# Varying a minibinder against a Streptococcus iniae DUF1310 protein

The target is a DUF1310 family protein from Streptococcus iniae, possibly a single domain of it: MLIAVGIVIGGHKLQEKREYDQMVEIVESKEAKLVFEKTIFNIEPKAFKDGAIIQKYEINKDSIKQNPMGGINVTLIINNDKTLKIYSLLNRESDGKLVEILSIILCK

The starting design is a 64-residue minibinder: EPDMIFMNFYLGKMSPKRYYRRADRIYDSTRKAFDNEGYEPAAPPVYKPKNGYLNLHFRRKPPQ

Backbone model:
């Protein structure tokens, strides 16, 4: 009984880690980079160029979580500035393409 | 607490009639939720029915 319970608990932890690693792979993919860049260019068409407000973004890996309604939640930090954040909900369309269902841009 | 909130919703492809009905439903519920948090619309909704997008803009309510 105790050995079987230990195996079930260990199995749940391995499954959670596997699911997180799969989400990280998607969020850090080239496909996701294009999705995030599209959002950023919609905000600022000249982003990343000299003189632009948006110079860089980073994925907050600790923010990566499964959305209960489907898809992946992830937060982007703009310019290493914790007051400039983009909350993103990623999901796949029926044809398998990755899309951003919702983005929320927060600034101070 | 942010001063400005910009939201970009992807509603998908649909007829224009269905699009505006869904977009207005999203706007009304979002406006009410942010009103409770001290935010008001900074601009009218930006409707993008051809692409299936909706942009909403909110700002912190003035003091008093």
């Amino acid at each position: 009984m105790l050995i079987a319970v230990g195996i079930v608990i260990g199995g749940h932890k391995l499954q959670e880690k596997r699911e997180y690693d799969q989400m990280v792979e998607i969020v850090e993919s080239k496909e996701a980079k294009l999705v995030f860049e599209k959002t950023i260019f919609n905000i600022e068409p000249k982003a990343f160029k000299d003189g632009a407000i948006i110079q860089k973004y980073e994925i907050n890996k600790d923010s990566i979580k499964q959305n209960p309604m489907g898809g992946i939640n992830v937060t982007l930090i703009i310019n290493n500035d914790k007051t400039l954040k983009i909350y993103s909900l990623l999901n796949r369309e029926s044809d398998g393409k990755l899309v951003e269902i919702l983005s929320i841009i927060l600034c101070k | 607490e942010p001063d400005m909130i910009f939201m970009n919703f992807y509603l998908g492809k649909m007829s224009p009639k269905r699009y505006y009905r869904r977009a207005d439903r999203i706007y009304d519920s979002t406006r009410k939720a942010f009103d409770n948090e001290g935010y008001e619309p900074a601009a009218p909704p930006v409707y993008k029915p051809k692409n299936g997008y909706l942009n909403l803009h909110f700002r912190r309510k003035p003091p008093q």

The site is a strand near the target's C-terminus. The binder lays its first strand alongside it, with backbone hydrogen bonds running from binder D3 and M4 to target C107, F6 to I105, N8 to S103 and Y10 to I101. Binder P2 and I5 rest on target L106, F6 on I105, M7 on I104 and F9 on L102. At the ends, binder D3 touches target K108, while Y10 lies against I101 and hydrogen-bonds to E93.

All structures and binding effects here are computed, not measured, and may be mistaken. Each variant is built on, and compared with, the best design so far, called the incumbent. Replacements always refer to binder residues.

## E1I and F9L

With E1I and F9L together, predicted affinity is lower. Binder residue 1 only grazes target K108, whether as glutamate or isoleucine, and leucine takes over the phenylalanine's contact with target L102.

Elsewhere, binder M7 leaves target I104, while new hydrogen bonds join binder N8 and Y53 to target E100, and binder K48 to target N42. The lost hydrophobic contact may outweigh those bonds, though neither replacement can be singled out. The starting design remains the incumbent.

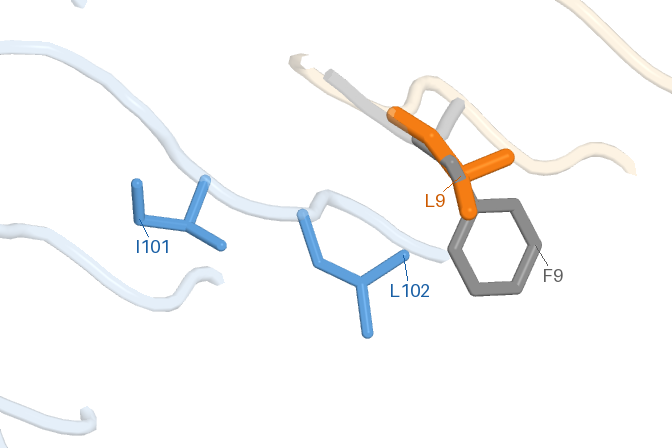
F9L beside target I101 and L102, with the old side chain in gray, the new one in orange and target residues in blue. Only one of the repeated predictions is pictured each time, with dashes for its possible hydrogen bonds; the description keeps to bonds found in a majority of the models.

## N8G

The N8G variant is expected to be a weaker binder. Glycine keeps the backbone hydrogen bond with target S103, so the contacts offer no explanation. One possibility is that glycine, being very flexible, makes the binder's strand less inclined to stay extended. N8 stays.

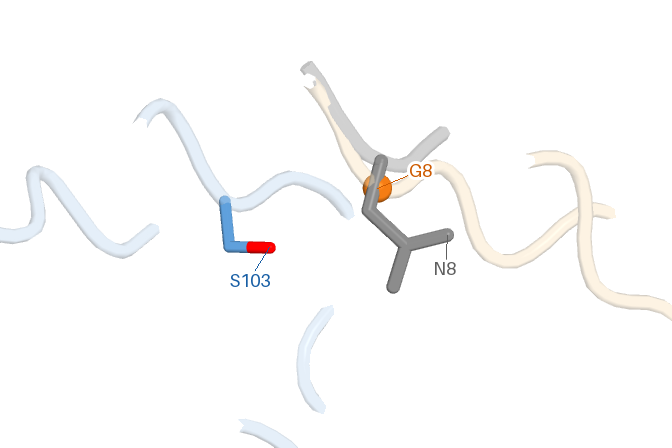
N8G next to target S103.

## F6I

F6I is predicted to boost binding. Like the phenylalanine before it, the isoleucine pairs with the backbone of target I105 and rests against that residue.

Since the partners are unchanged, the gain may come from shape. Isoleucine branches at its beta carbon, which suits a strand, and it may sit more neatly against I105 than a flat ring does. This variant becomes the incumbent.

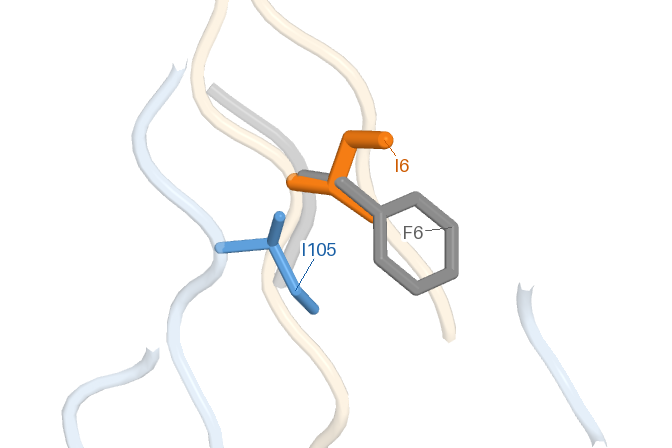
F6I alongside target I105.

## M4W

M4W leaves predicted affinity about where it was. Both methionine and tryptophan engage target C107 through a backbone hydrogen bond, and the large ring finds no additional partner. The side chain here seems to matter little to the interface, and the replacement is not kept.

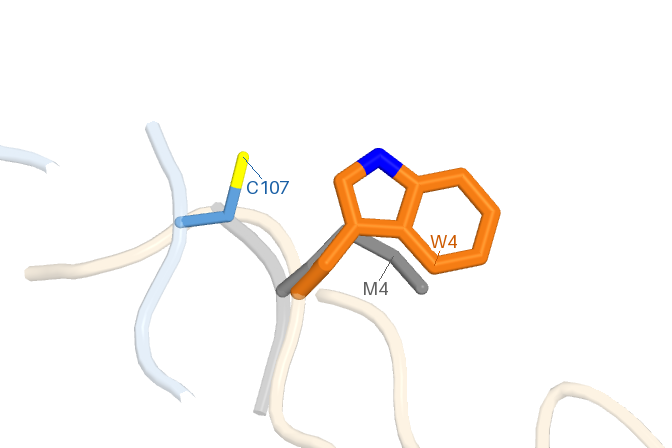
M4W near target C107.

## M4E and F9M

The modelled interaction gets weaker with M4E and F9M. Glutamate preserves the backbone bond to target C107, and methionine still meets target L102. Their neighbors fare less well: binder D3 loses its packing with target K108, and M7 loses I104, although binder Y53 gains a hydrogen bond to the backbone of target E100.

As in the E1I and F9L variant, a change at position 9 coincides with the loss of the I104 contact, but the new charge at position 4 could also contribute. Both replacements are dropped.

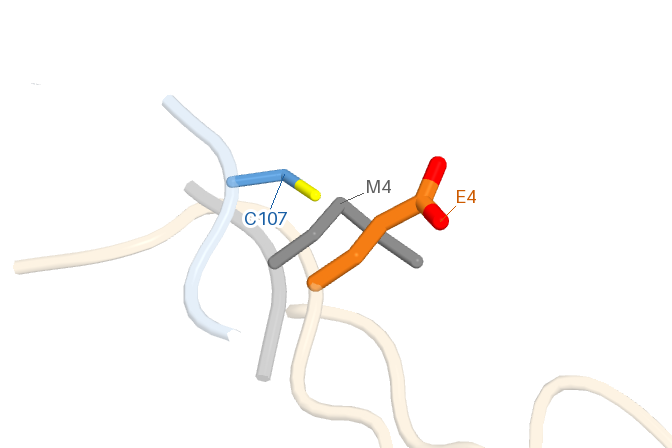
M4E near target C107.

## P2I, D3R, M7R and F9Y

The combination of P2I, D3R, M7R and F9Y comes out far behind in the prediction. The original residues touched target L106, C107, K108, I104 and L102, but the variant cannot be placed on the target with any confidence, so there are no new contacts to read.

Chemistry suggests some suspects. R7 brings a charge to a hydrophobic surface, and R3 puts a positive charge where aspartate lay beside target K108. Neither suspicion is tested separately, and the incumbent stands.

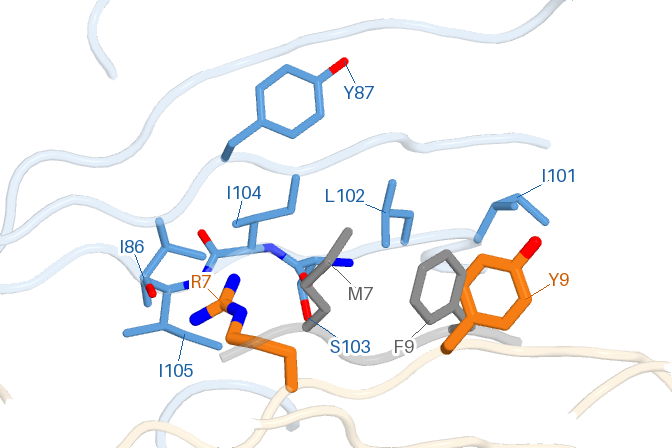
M7R and F9Y, with the variant laid onto the earlier design's pose, near target I86, Y87 and I101 through I105.

## P2F and M7K

Predicted affinity is much lower with P2F and M7K. Both residues actually reach further than before: F2 adds target C107 to the proline's L106, and K7 adds target L102 to the methionine's I104. Binder D3, meanwhile, stops packing against target K108.

Touching more residues need not mean suiting them. Lysine's charged tip is costly to pull out of water, and leucine and isoleucine offer it no compensation. That makes M7K the likelier culprit, though the pair cannot be separated. Neither is carried forward.

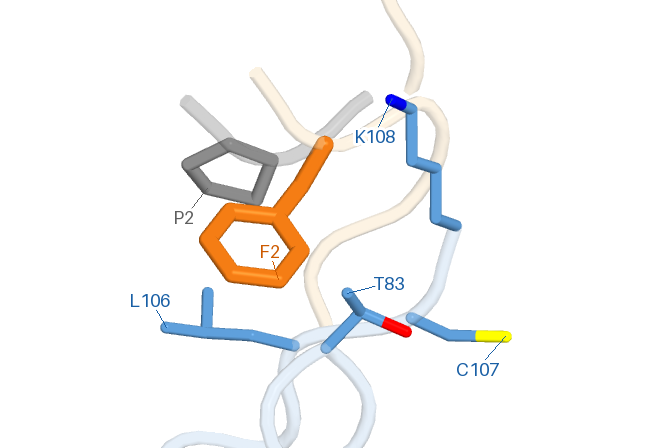
P2F among target T83, L106, C107 and K108.

## P2W and F9W

Replacing both P2 and F9 with tryptophan gives a design expected to be a stronger binder. Where proline touched only target L106, W2 spreads across T83, K85, L106, C107 and K108. W9 rests on target L102, as phenylalanine did.

Tryptophan's broad ring is well suited to covering both a leucine and the hydrocarbon stems of lysines. The visible gain is at position 2, but this variant alone cannot divide the credit. Both tryptophans enter the incumbent.

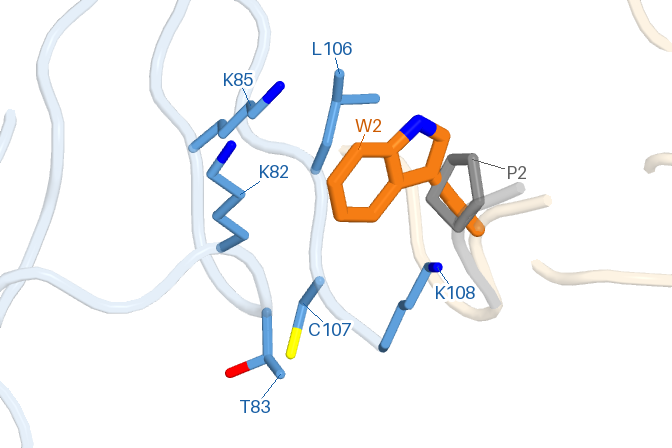
P2W beside target K82, T83, K85, L106, C107 and K108.

## W2N

W2N is predicted to diminish binding. Asparagine retains only the contact with target L106, giving up T83, K85, C107 and K108. This single replacement shows that the tryptophan matters in the model, probably because a small polar side chain cannot cover the same surface. W2 stays.

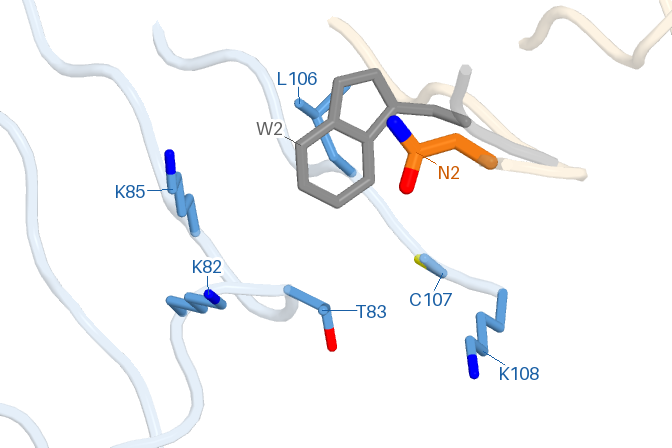
W2N beside target K82, T83, K85, L106, C107 and K108.

## W9I

The prediction is essentially unchanged by W9I. Tryptophan sat against target L102, whereas isoleucine only brushes I101 and L102. Binder M7 also loses its contact with L102, and binder Y53 trades a hydrogen bond to target K38 for one to the backbone of E100.

Position 9 apparently does not need a large ring, which points to W2 as the main source of the earlier gain. With no advantage to switching, the incumbent keeps W9.

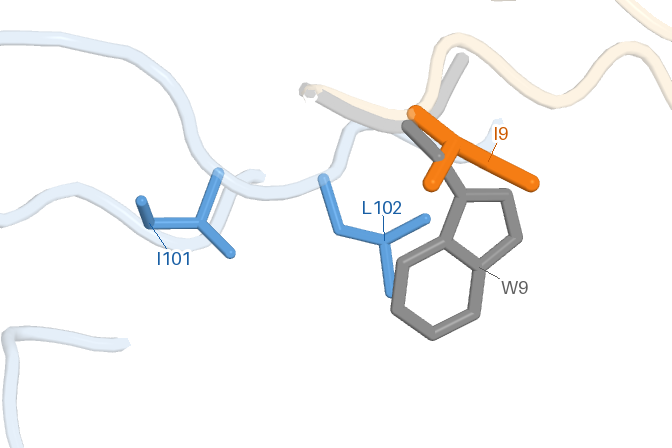
W9I next to target I101 and L102.

## D3N

D3N comes out about level in the prediction. Asparagine keeps both the backbone bond with target C107 and the contact with K108. It has nearly the shape of aspartate without the charge, so attraction to the lysine seems to count for little. D3 is retained.

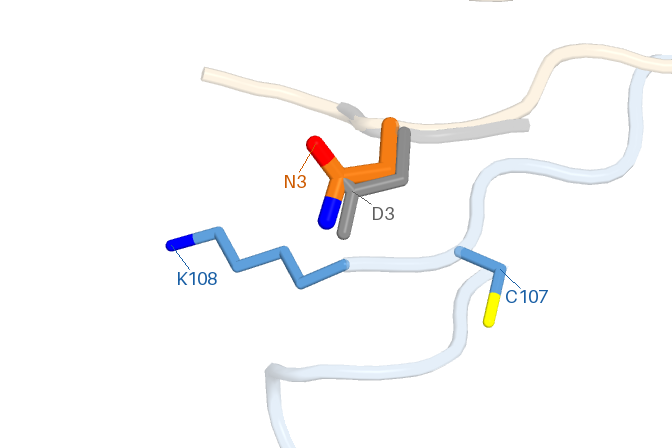
D3N beside target C107 and K108.

## D3S and I5H

With D3S and I5H, the modelled interaction gets much weaker. Serine keeps the backbone pairing with target C107 and adds another hydrogen bond to that backbone, but no longer packs against K108. Histidine touches target I104 as well as the isoleucine's partner, L106.

The damage extends along the strand: binder M4 loses its backbone bond to C107, and N8 loses a hydrogen bond to target S103. A polar ring on a hydrophobic surface could disturb the pairing, as could a serine competing for the backbone. Both replacements are discarded.

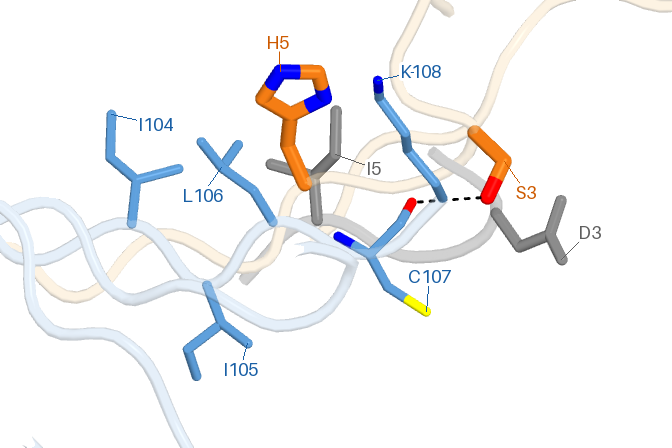
I5H and D3S along target I104, I105, L106, C107 and K108.

## E1S, M4Q, M7F and F34L

Together, E1S, M4Q, M7F and F34L come out ahead in the prediction. S1 skims target K108 as glutamate did, Q4 keeps the backbone bond with C107, and position 34, in the binder's helix, has no consistent contact with the target before or after. F7 covers target L102 and I104, as M7 did in the incumbent. Binder N8 loses a hydrogen bond to target S103, though their backbones stay paired.

A rigid, nonpolar ring may fit over L102 and I104 better than flexible methionine, but no variant isolates that change. The whole set passes into the new incumbent.

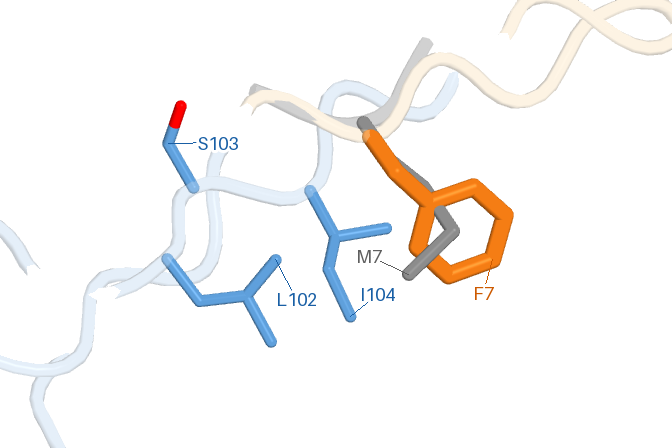
M7F over target L102, S103 and I104.

## I6G and F7L

The variant carrying I6G and F7L is expected to be a weaker binder. Glycine preserves the backbone bond to target I105 but has no side chain to rest against it. Leucine still reaches target L102 and I104.

Lost packing and a floppier strand at position 6 are a plausible explanation, and the smaller side chain at position 7 may add to the cost. The incumbent is unchanged.

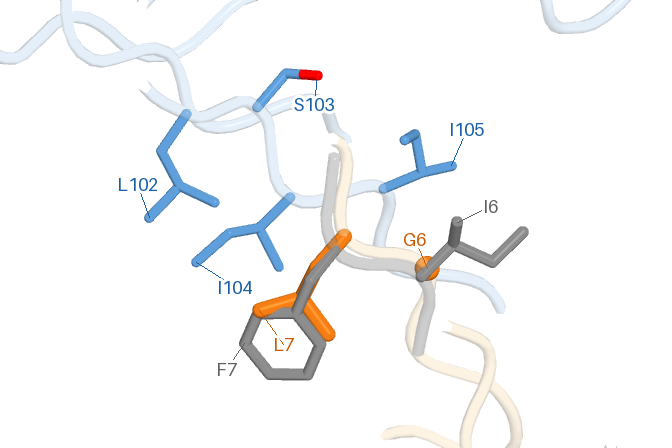
F7L and I6G along target L102, S103, I104 and I105.

## F7H

Predicted affinity is lower for F7H. The binder also adopts a different pose: instead of covering target L102 and I104, residue 7 lies against P68 and hydrogen-bonds to N73.

Histidine is a ring too, but a polar one. The shift suggests that the original site favors a nonpolar side chain here, and that a ring alone is not enough. F7 stays.

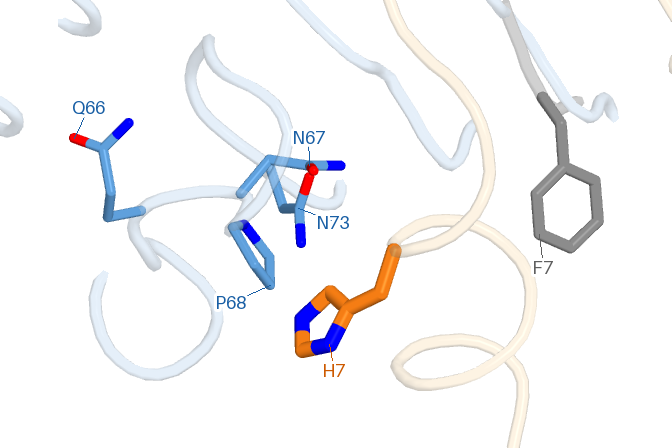
F7H, with the old binder laid onto the new pose, near target Q66, N67, P68 and N73.

## I6L and F7Y

I6L with F7Y is expected to bind about as well as the incumbent, although in a different pose. Residue 6 leaves target I105, makes a backbone hydrogen bond to N67 and contacts N73 and L102. Residue 7 moves from target L102 and I104 to N67 and P68.

Tyrosine's hydroxyl may, like histidine, encourage the move, but leucine could also be responsible. The tie says little about how well either residue suits the original site, and neither is kept.

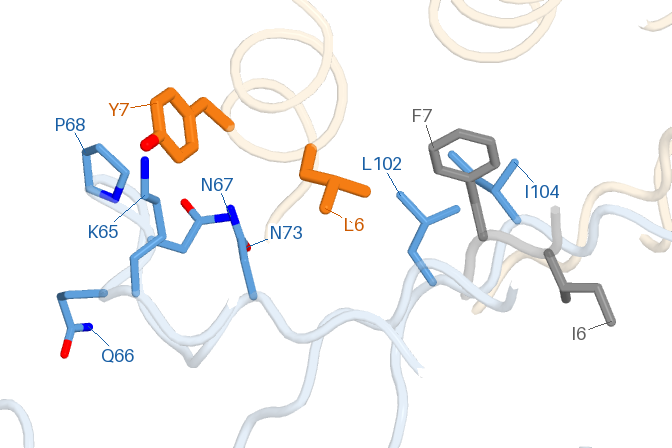
I6L and F7Y, with the old binder laid onto the new pose, near target K65, Q66, N67, P68, N73, L102 and I104.

## I5Q and I6V

I5Q and I6V are jointly predicted to diminish binding. Glutamine still touches target L106, and valine keeps both the backbone bond and the packing with I105, so the contacts do not explain the decline. Perhaps the fit is poorer, since glutamine is polar and valine is a carbon smaller than isoleucine. Both isoleucines remain.

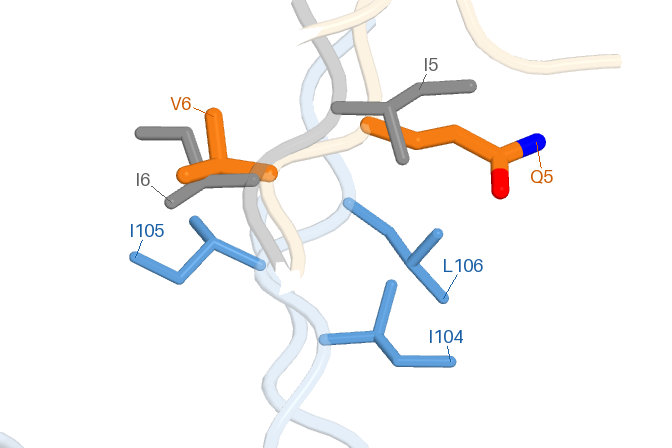
I6V and I5Q along target I104, I105 and L106.

## S1Q, D3E, I5E and F7A

The modelled interaction gets weaker with S1Q, D3E, I5E and F7A, and the pose changes. Q1 loses the faint touch on target K108, and E5, having left L106, has no lasting partner. E3 abandons target C107 and K108 to pack against and hydrogen-bond with Y87. A7 leaves target L102 and I104 and makes a backbone hydrogen bond to N67.

Removing the large hydrophobic side chains at positions 5 and 7 probably leaves too little to hold the strand in place, though the individual effects are unknown. None of these replacements is kept.

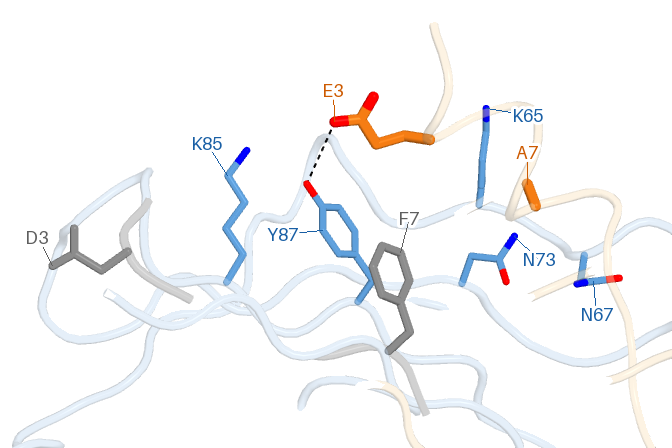
F7A and D3E, with the old binder laid onto the new pose, near target K65, N67, N73, K85 and Y87.

## The final design

The best design overall carries E1S, P2W, M4Q, F6I, M7F, F9W and F34L. Its predicted affinity is much higher than the starting design's, and its interface is modelled with confidence.

Its sequence is: SWDQIIFNWYLGKMSPKRYYRRADRIYDSTRKALDNEGYEPAAPPVYKPKNGYLNLHFRRKPPQ

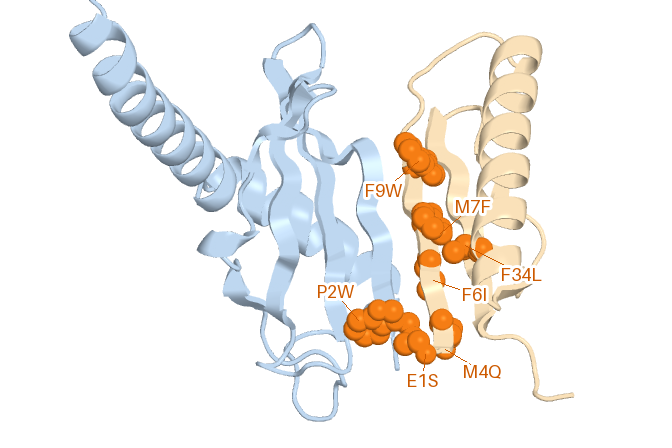
The final complex, with the target in pale blue, the binder in pale orange and side chains that differ from the start as orange spheres.

## What this target wants

The predictions favor a binder strand paired with the target's backbone from I101 to C107, with hydrophobic side chains covering the residues along it. They favor tryptophan at binder position 2, spanning target T83, K85 and L106 through K108. Isoleucine does best at position 5, against L106, and at position 6, against I105, while phenylalanine at position 7 covers L102 and I104.

Other positions look more forgiving. Position 3 accepts aspartate or asparagine, position 4 contributes mainly its backbone, and position 9 takes tryptophan or isoleucine. Binder Y10 holds target I101 and E93 but is never varied.

The predictions argue against a small polar residue at position 2, glycine at position 8 and histidine at position 7. On the less direct evidence of combined replacements, they also disfavor glycine at position 6, polar or charged side chains at position 5, and a positive charge at position 7.